# Substitutions in a minibinder against a ubiquitin-like protease domain

An arginine on one of the target's strands meets a pair of acidic binder side chains, next to a hydrophobic patch flanked by polar loops. The target is a ubiquitin-like protease family profile domain-containing protein from Dichomitus squalens, possibly a single domain of it. The binder is a helical miniprotein of 73 residues.

Target sequence: MAGEHSIYLASYDNAPRSNQDARFHWALLIAPKGAGTDSVMTTRMYHATKKGDHWTFEHRRVESVRSPLMLGRIHFADIDEDRLGDVGRALSDPSLLRLQEEDWDCGMWARDAIAALGRRGWLRAKRWSVTEREINGLFKFAEQFSEKLAHGRTPVGFNKLPPTKRYTGSRQ

Starting binder sequence: SELDRLIRLFRRFIRLVRRSGKFNASKALEAEAMRDEFLALAERNGDSRLARYADRLYNSYIREYQEYRRRRR

Here is the predicted structure of the unmutated complex.
Amino acid sequence: MAGEHSIYLASYDNAPRSNQDARFHWALLIAPKGAGTDSVMTTRMYHATKKGDHWTFEHRRVESVRSPLMLGRIHFADIDEDRLGDVGRALSDPSLLRLQEEDWDCGMWARDAIAALGRRGWLRAKRWSVTEREINGLFKFAEQFSEKLAHGRTPVGFNKLPPTKRYTGSRQ
Amino acid sequence: SELDRLIRLFRRFIRLVRRSGKFNASKALEAEAMRDEFLALAERNGDSRLARYADRLYNSYIREYQEYRRRRR
């Protein structure tokens, strides 16, 4: 039986100094379904990140449950294990880096990345479809969750899962 | 050596980020990635001393970043 992986939209606190700086940094995390705090390097992180003045795509293994930088994560879909190679290749596509667009950032990368995976039919979402129109709902949900966490005192502990919620569409 | 070069680059990066006074998630995640890359390479070369030093440098930086976040709330 092929295993399942969960895909998350994860937020990191930028602690911006001005309204011109993005409030959060966004990344996609893919991990085996049910992965706990004792999982070691089983989570893959994908994001556009800024090194110096240049945006670049980064993919690496991480222990997402142990990152002191993460605010929380939104579980929004599942992926079959045999599809992970295709997903990784799609996310690494340089066309997702829209470097010539003014004010482009990691959040826009994440939106485009999720939309690209959704167009391929690789994401199993509960009670919603992963389309460009519906992705705005996911991000609004994730931003509200992340705002609450950023104002709290609860950083991720060494032996605790990060704050996690599941997105099941804009309807209850 | 490659390890010595990498630890010098990591130290320089951390120093520059500290002097700028601009902590953000991208820079902190970059520091984490550099530490992880260095630790993997050090393990392949059997150099636990430099690996421990890199880890201590990263943890010191992260402590400062978390304190910065607390003050900005």

That arginine is the target's R60, and it forms salt bridges with E32 and D36 in binder helix 2. On the same helix, L29 rests against the target's Y12, H25, M45 and L69. Helix 3 runs past target residues D13, A15, P68 and L69.

All structures and outcomes here are computed, and no experiment supports them. Each trial makes substitutions in the binder and is compared with the running best, initially the starting design.

## Trial 1: F23L and Y68K

Loop residue F23 only grazes the target's N14. Y68, in helix 3, lies against the target's A15 and hydrogen bonds to its backbone. The variant ranks far lower and is set aside.

No reliable binding pose emerges. Both substitutions remove an aromatic ring, so the cause could be lost contact with the target's loop, weaker packing within the binder, or both.

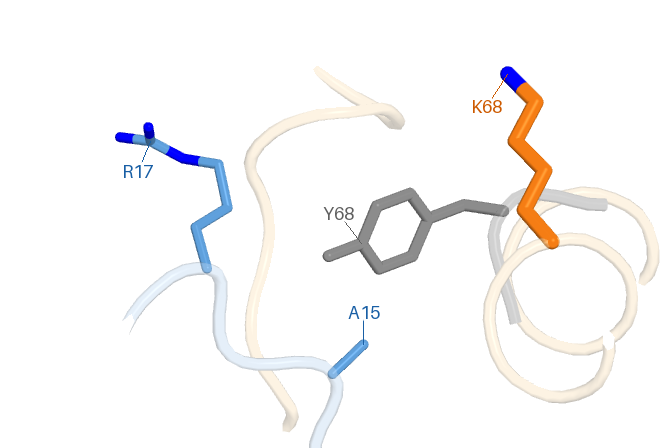
Y68K beside the target's A15 and R17, with the old side chain in gray, the new one in orange and target residues in blue. Here and below, any dashes link polar atoms that lie close in one sampled model; a bond that most other predictions lack is treated as absent in the text.

## Trial 2: I62F, Y65N and R72L

All three sit in helix 3. I62 contacts the target's P68 and L69, Y65 touches target L69 and hydrogen bonds to the backbone of target D13, and R72 leans on target R17. The modelled interaction gets much weaker, and the starting design stays.

The complex has no dependable pose. Phenylalanine may crowd the target's loop, and asparagine probably cannot span the distance tyrosine covers, but the effects cannot be separated.

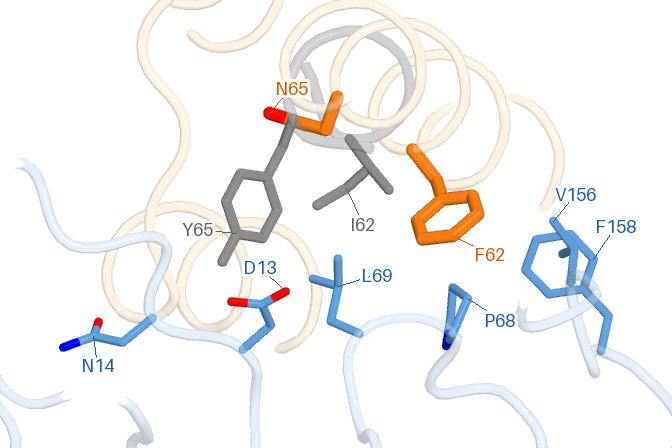
I62F and Y65N near target residues D13, N14, P68 and L69.

## Trial 3: A25T and R73Q

A25, in helix 2, nestles against the target's Y12, N14 and H25, with a backbone hydrogen bond to N14. The terminal R73 lies near a like charge, the target's R153. This pair is predicted to be harmful and is dropped.

T25 hydrogen bonds to the backbone of target D13 but gives up alanine's packing, while Q73 makes no lasting contact. The binder's Q66 and Y68 also lose their hydrogen bonds to the target's backbone. A branched side chain may be too large here, shifting the whole binder.

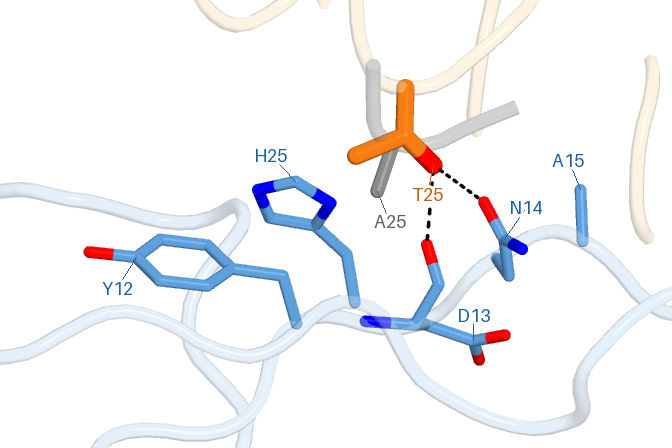
A25T among the target's Y12, D13, N14 and H25.

## Trial 4: A33G, A40T and E43R

Along helix 2, A33 touches the target's R60, while A40 and E43 have no persistent partners. The variant ranks higher and becomes the running best, carrying all three forward.

R43 forms a salt bridge with the target's E63, whereas G33 and T40 merely brush target R60 and M41, respectively. The binder's D36 gains a hydrogen bond to that glutamate's backbone, despite their like charges, and E32 now reaches target L69. Charge reversal at position 43 is a plausible explanation, though it is not tested alone.

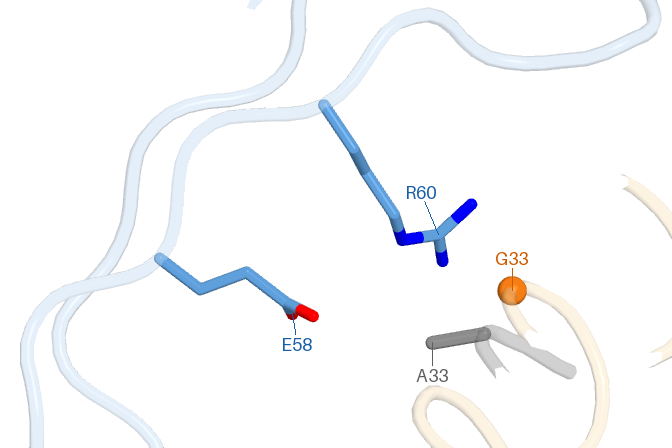
A33G beside the target's E58 and R60.

## Trial 5: S26H and Q66V

S26, in helix 2, hydrogen bonds to the target's T49. Q66, in helix 3, now only skims target P68 and V156. The substitutions are predicted to be harmless but bring no gain, so neither is kept.

H26 hydrogen bonds to the target's H25 and packs against it, as well as target K50 and W55. V66 has no steady partner. There seems to be room for a ring at position 26, yet the added contacts do not lift the ranking.

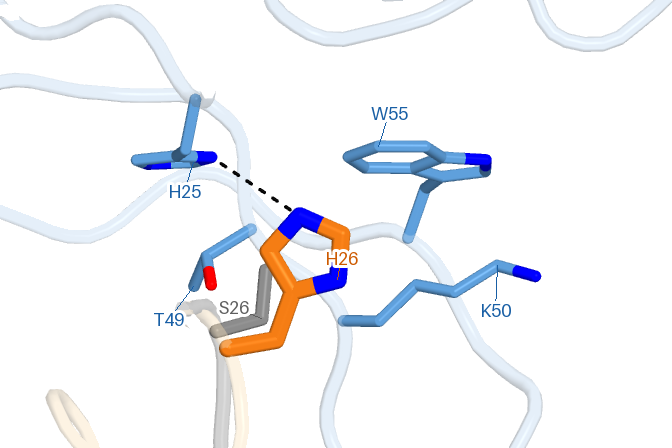
S26H with target residues H25, T49, K50 and W55.

## Trial 6: K22Y and E30R

In the running best, loop residue K22 makes no sustained contact, and E30 in helix 2 hardly reaches the target's K51. The variant is predicted to bind more weakly and is discarded.

Y22 packs against the target's R17, and R30 remains at the fringe of target K51. The contacts offer no clear explanation, although replacing an acid with a base near that lysine may be unfavorable.

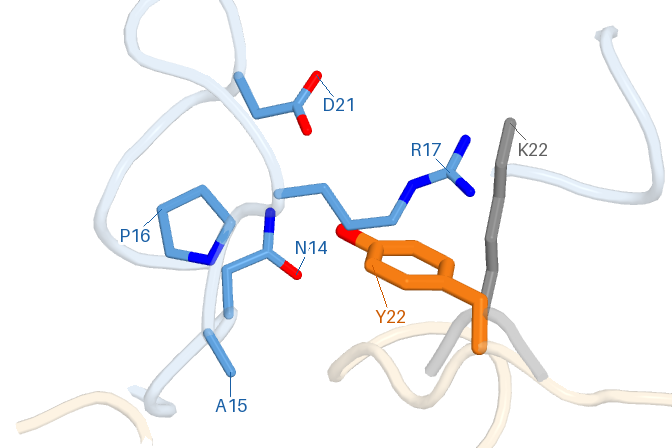
K22Y near the target's N14, P16, R17 and D21.

## Trial 7: G33D and R69H

G33 sits at the edge of the target's R60. In helix 3, R69 lies against target D13 and forms a salt bridge with it. The design ranks much lower, leaving the running best unchanged.

No convincing pose is found. Aspartate might seem a natural partner for the target's arginine, but it may lack room or repel the binder's own E32 and D36. Histidine could also fit poorly at position 69.

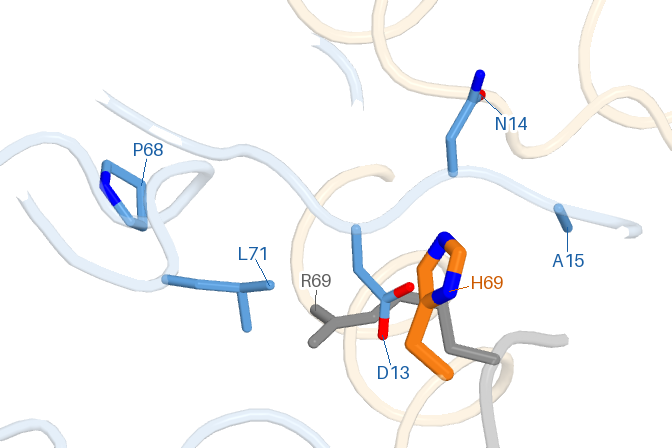
R69H near target residues D13, N14 and A15.

## Trial 8: E30Y, E32K and R73M

E32 forms a salt bridge with the target's R60, hydrogen bonds to its S67 and touches its L69. E30 only grazes target K51, and R73 does the same at target A150 and G152. Predicted binding is far weaker, and nothing is retained.

The variant finds no trustworthy pose. E32K is the likeliest cause, since it puts a positive charge where an acid paired with arginine, but the other substitutions may contribute.

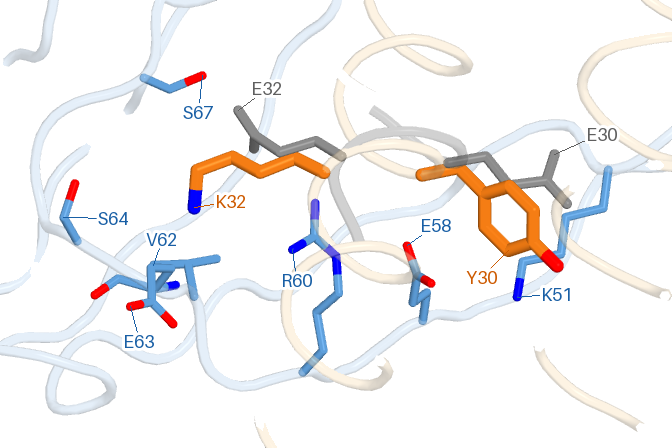
E30Y and E32K near the target's K51, R60 and S67, with the variant laid onto the earlier design's pose.

## Trial 9: A28V and E32Q

A28, in helix 2, rests on the target's L69, and E32 engages target R60, S67 and L69. Together the substitutions are predicted to be very harmful, so the running best stands.

V28 still touches that leucine, but the binder's I62 loses it. Q32 only brushes its neighbors, including target R60 and S67. Glutamine cannot form the salt bridge, and valine's extra bulk may push the surfaces apart.

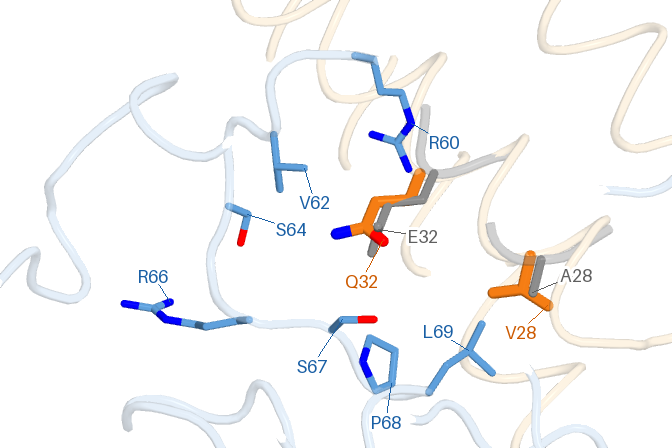
E32Q and A28V beside target residues R60, S67, P68 and L69.

## Trial 10: G33D, D36K and T40L

D36 pairs with the target's R60 and contacts its E63, including a backbone hydrogen bond. G33 and T40 lightly touch target R60 and M41, respectively. The modelled interaction weakens sharply, and the variant is dropped.

There is no credible pose. Lysine could complement the target's glutamate, but it also faces the arginine, and the new aspartate does not appear to compensate. G33D is shared with trial 7, which casts suspicion on it without isolating it.

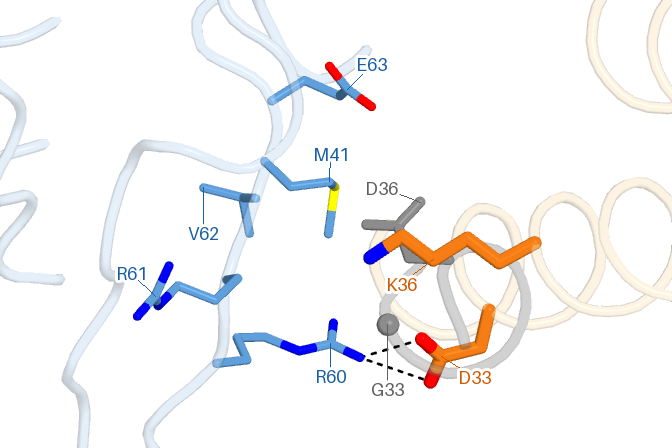
D36K and G33D near the target's M41, R60 and E63.

## Trial 11: E32Q and R69K

E32 and R69 form salt bridges with the target's R60 and D13, respectively. The variant ranks lower and is not kept.

Q32 hydrogen bonds to target R60 and still touches target L69, while K69 packs against target D13 and A15 without a salt bridge. The binder's L29 loses contact with target M45. Both E32Q variants fall behind, suggesting that the charge matters. The steeper drop in trial 9 hints at an additional cost from A28V.

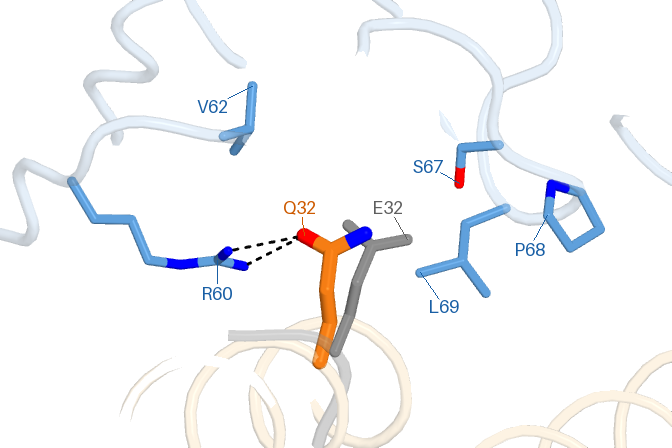
E32Q with target residues R60, S67 and L69.

## Trial 12: I62A and R69N

I62 lies against the target's P68 and L69, and R69 holds its salt bridge to target D13. This design is predicted to bind more tightly, and both substitutions enter the running best.

A62 keeps the proline contact. N69 packs against target D13 and A15 and hydrogen bonds to the latter's backbone. Elsewhere, the binder's Y58 reaches target L69, L29 reaches target H47, and Q66 regains its hydrogen bond to the backbone of target P68. Smaller side chains may let helix 3 settle closer. The salt bridge appears dispensable in this combination.

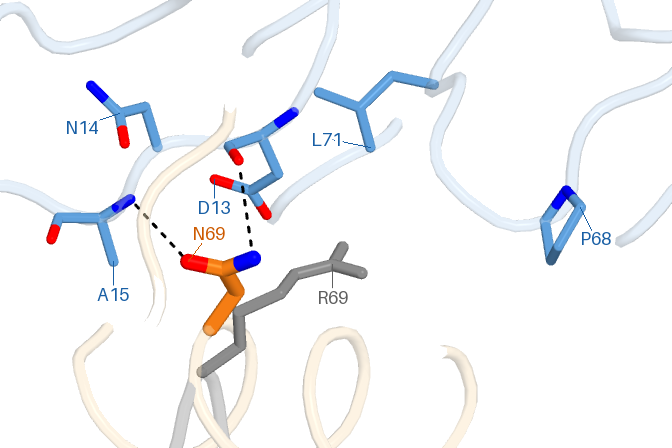
R69N beside the target's D13, N14 and A15.

## Trial 13: A28L and R43V

A28 contacts the target's L69, and R43 pairs with its E63. The ranking falls steeply, so both residues stay as they are.

No pose can be assigned with confidence. Valine removes the charge pairing, and leucine may overfill a gap suited to alanine. Crowding would fit A28V too, although neither enlargement is tried alone.

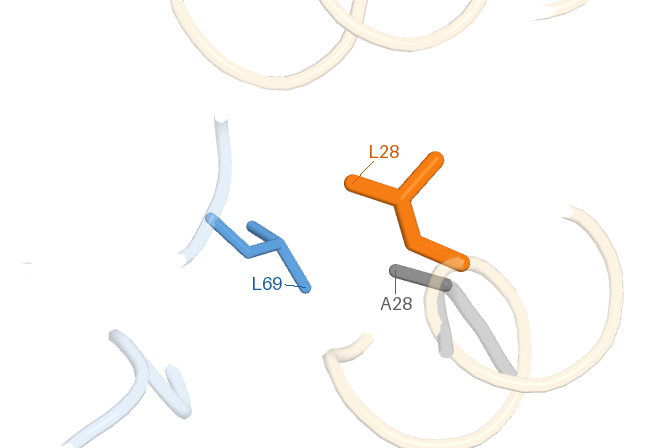
A28L next to the target's L69.

## Trial 14: K22D and Y58M

K22 now lies against the target's R17, a like charge. Y58, in helix 3, covers target P68 and L69. The variant ranks about level with the running best and does not replace it.

D22 forms a salt bridge with target R17. M58 keeps only the leucine contact, while the binder's L29 loses target L69 and Q66 stops packing against target P68. Better charge pairing may offset poorer packing, or both effects may be small.

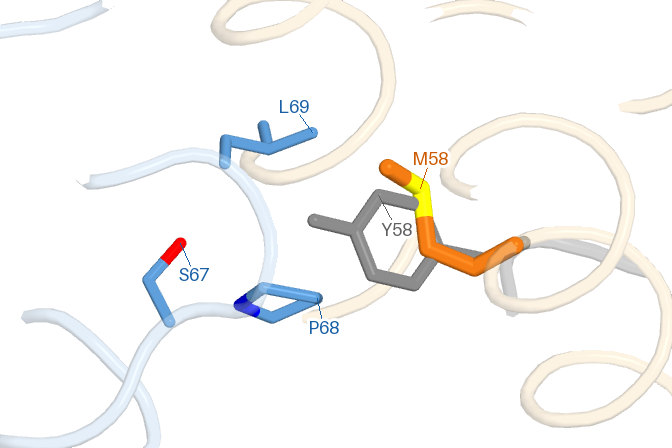
Y58M near target residues S67, P68 and L69.

## Trial 15: K22D and N24Y

K22 again starts beside the target's R17, and N24, in the same binder loop, scarcely touches target N14. The modelled interaction gets stronger, and this variant becomes the running best.

Y24 packs against the target's R17 and D21 and hydrogen bonds to its N19 and D21. D22 makes a backbone hydrogen bond to target R17, and the binder's N69 also bonds to that arginine. Since K22D brings no net gain in trial 14, tyrosine's broad ring and hydroxyl are the likelier source, though the pair may cooperate.

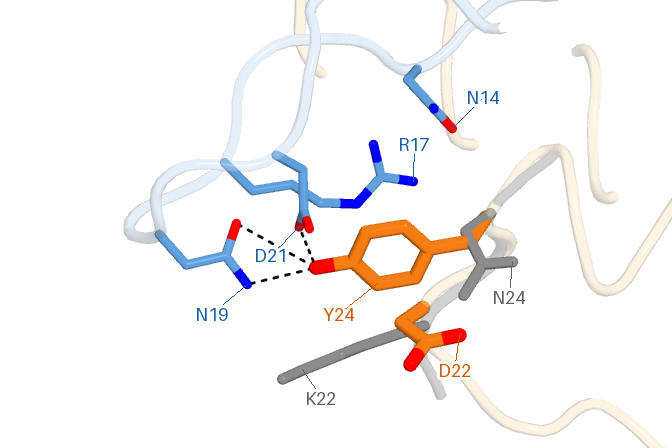
N24Y and K22D with the target's N14, R17, N19 and D21.

## The final design

The overall best comes from trial 15 and carries K22D, N24Y, A33G, A40T, E43R, I62A and R69N. It ranks far higher than the start, with a confidently predicted interface.

Final binder sequence: SELDRLIRLFRRFIRLVRRSGDFYASKALEAEGMRDEFLTLARRNGDSRLARYADRLYNSYAREYQEYNRRRR

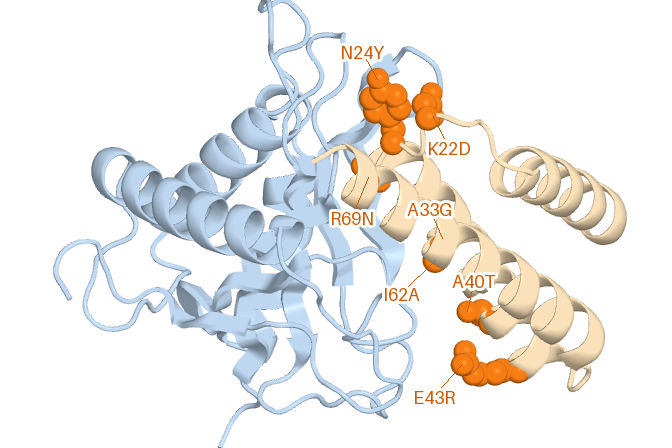
The whole final complex, with the target in pale blue, the binder in pale orange and side chains that differ from the start as orange spheres.

## What this target wants from a binder

On helix 2, the predictions favor acids at positions 32 and 36 facing the target's R60, and arginine at 43 facing its E63. Hydrophobic L29, never varied, sits on the target's Y12, H25, M45, H47 and L69, with small alanines nearby at binder positions 25 and 28.

On helix 3, they favor alanine at 62 together with asparagine at 69, which hydrogen bonds to the target's A15 and R17. Tyrosines at 58 and 65 cover target L69. In the binder's loop, tyrosine at 24, accompanied by aspartate at 22, suits the target's R17, N19 and D21.

The predictions argue against neutralizing or reversing the acids facing target R60, enlarging binder positions 25, 28 or 33, and stripping the rings from F23, Y65 or Y68. Because every trial combines substitutions, these preferences are inferences about individual positions.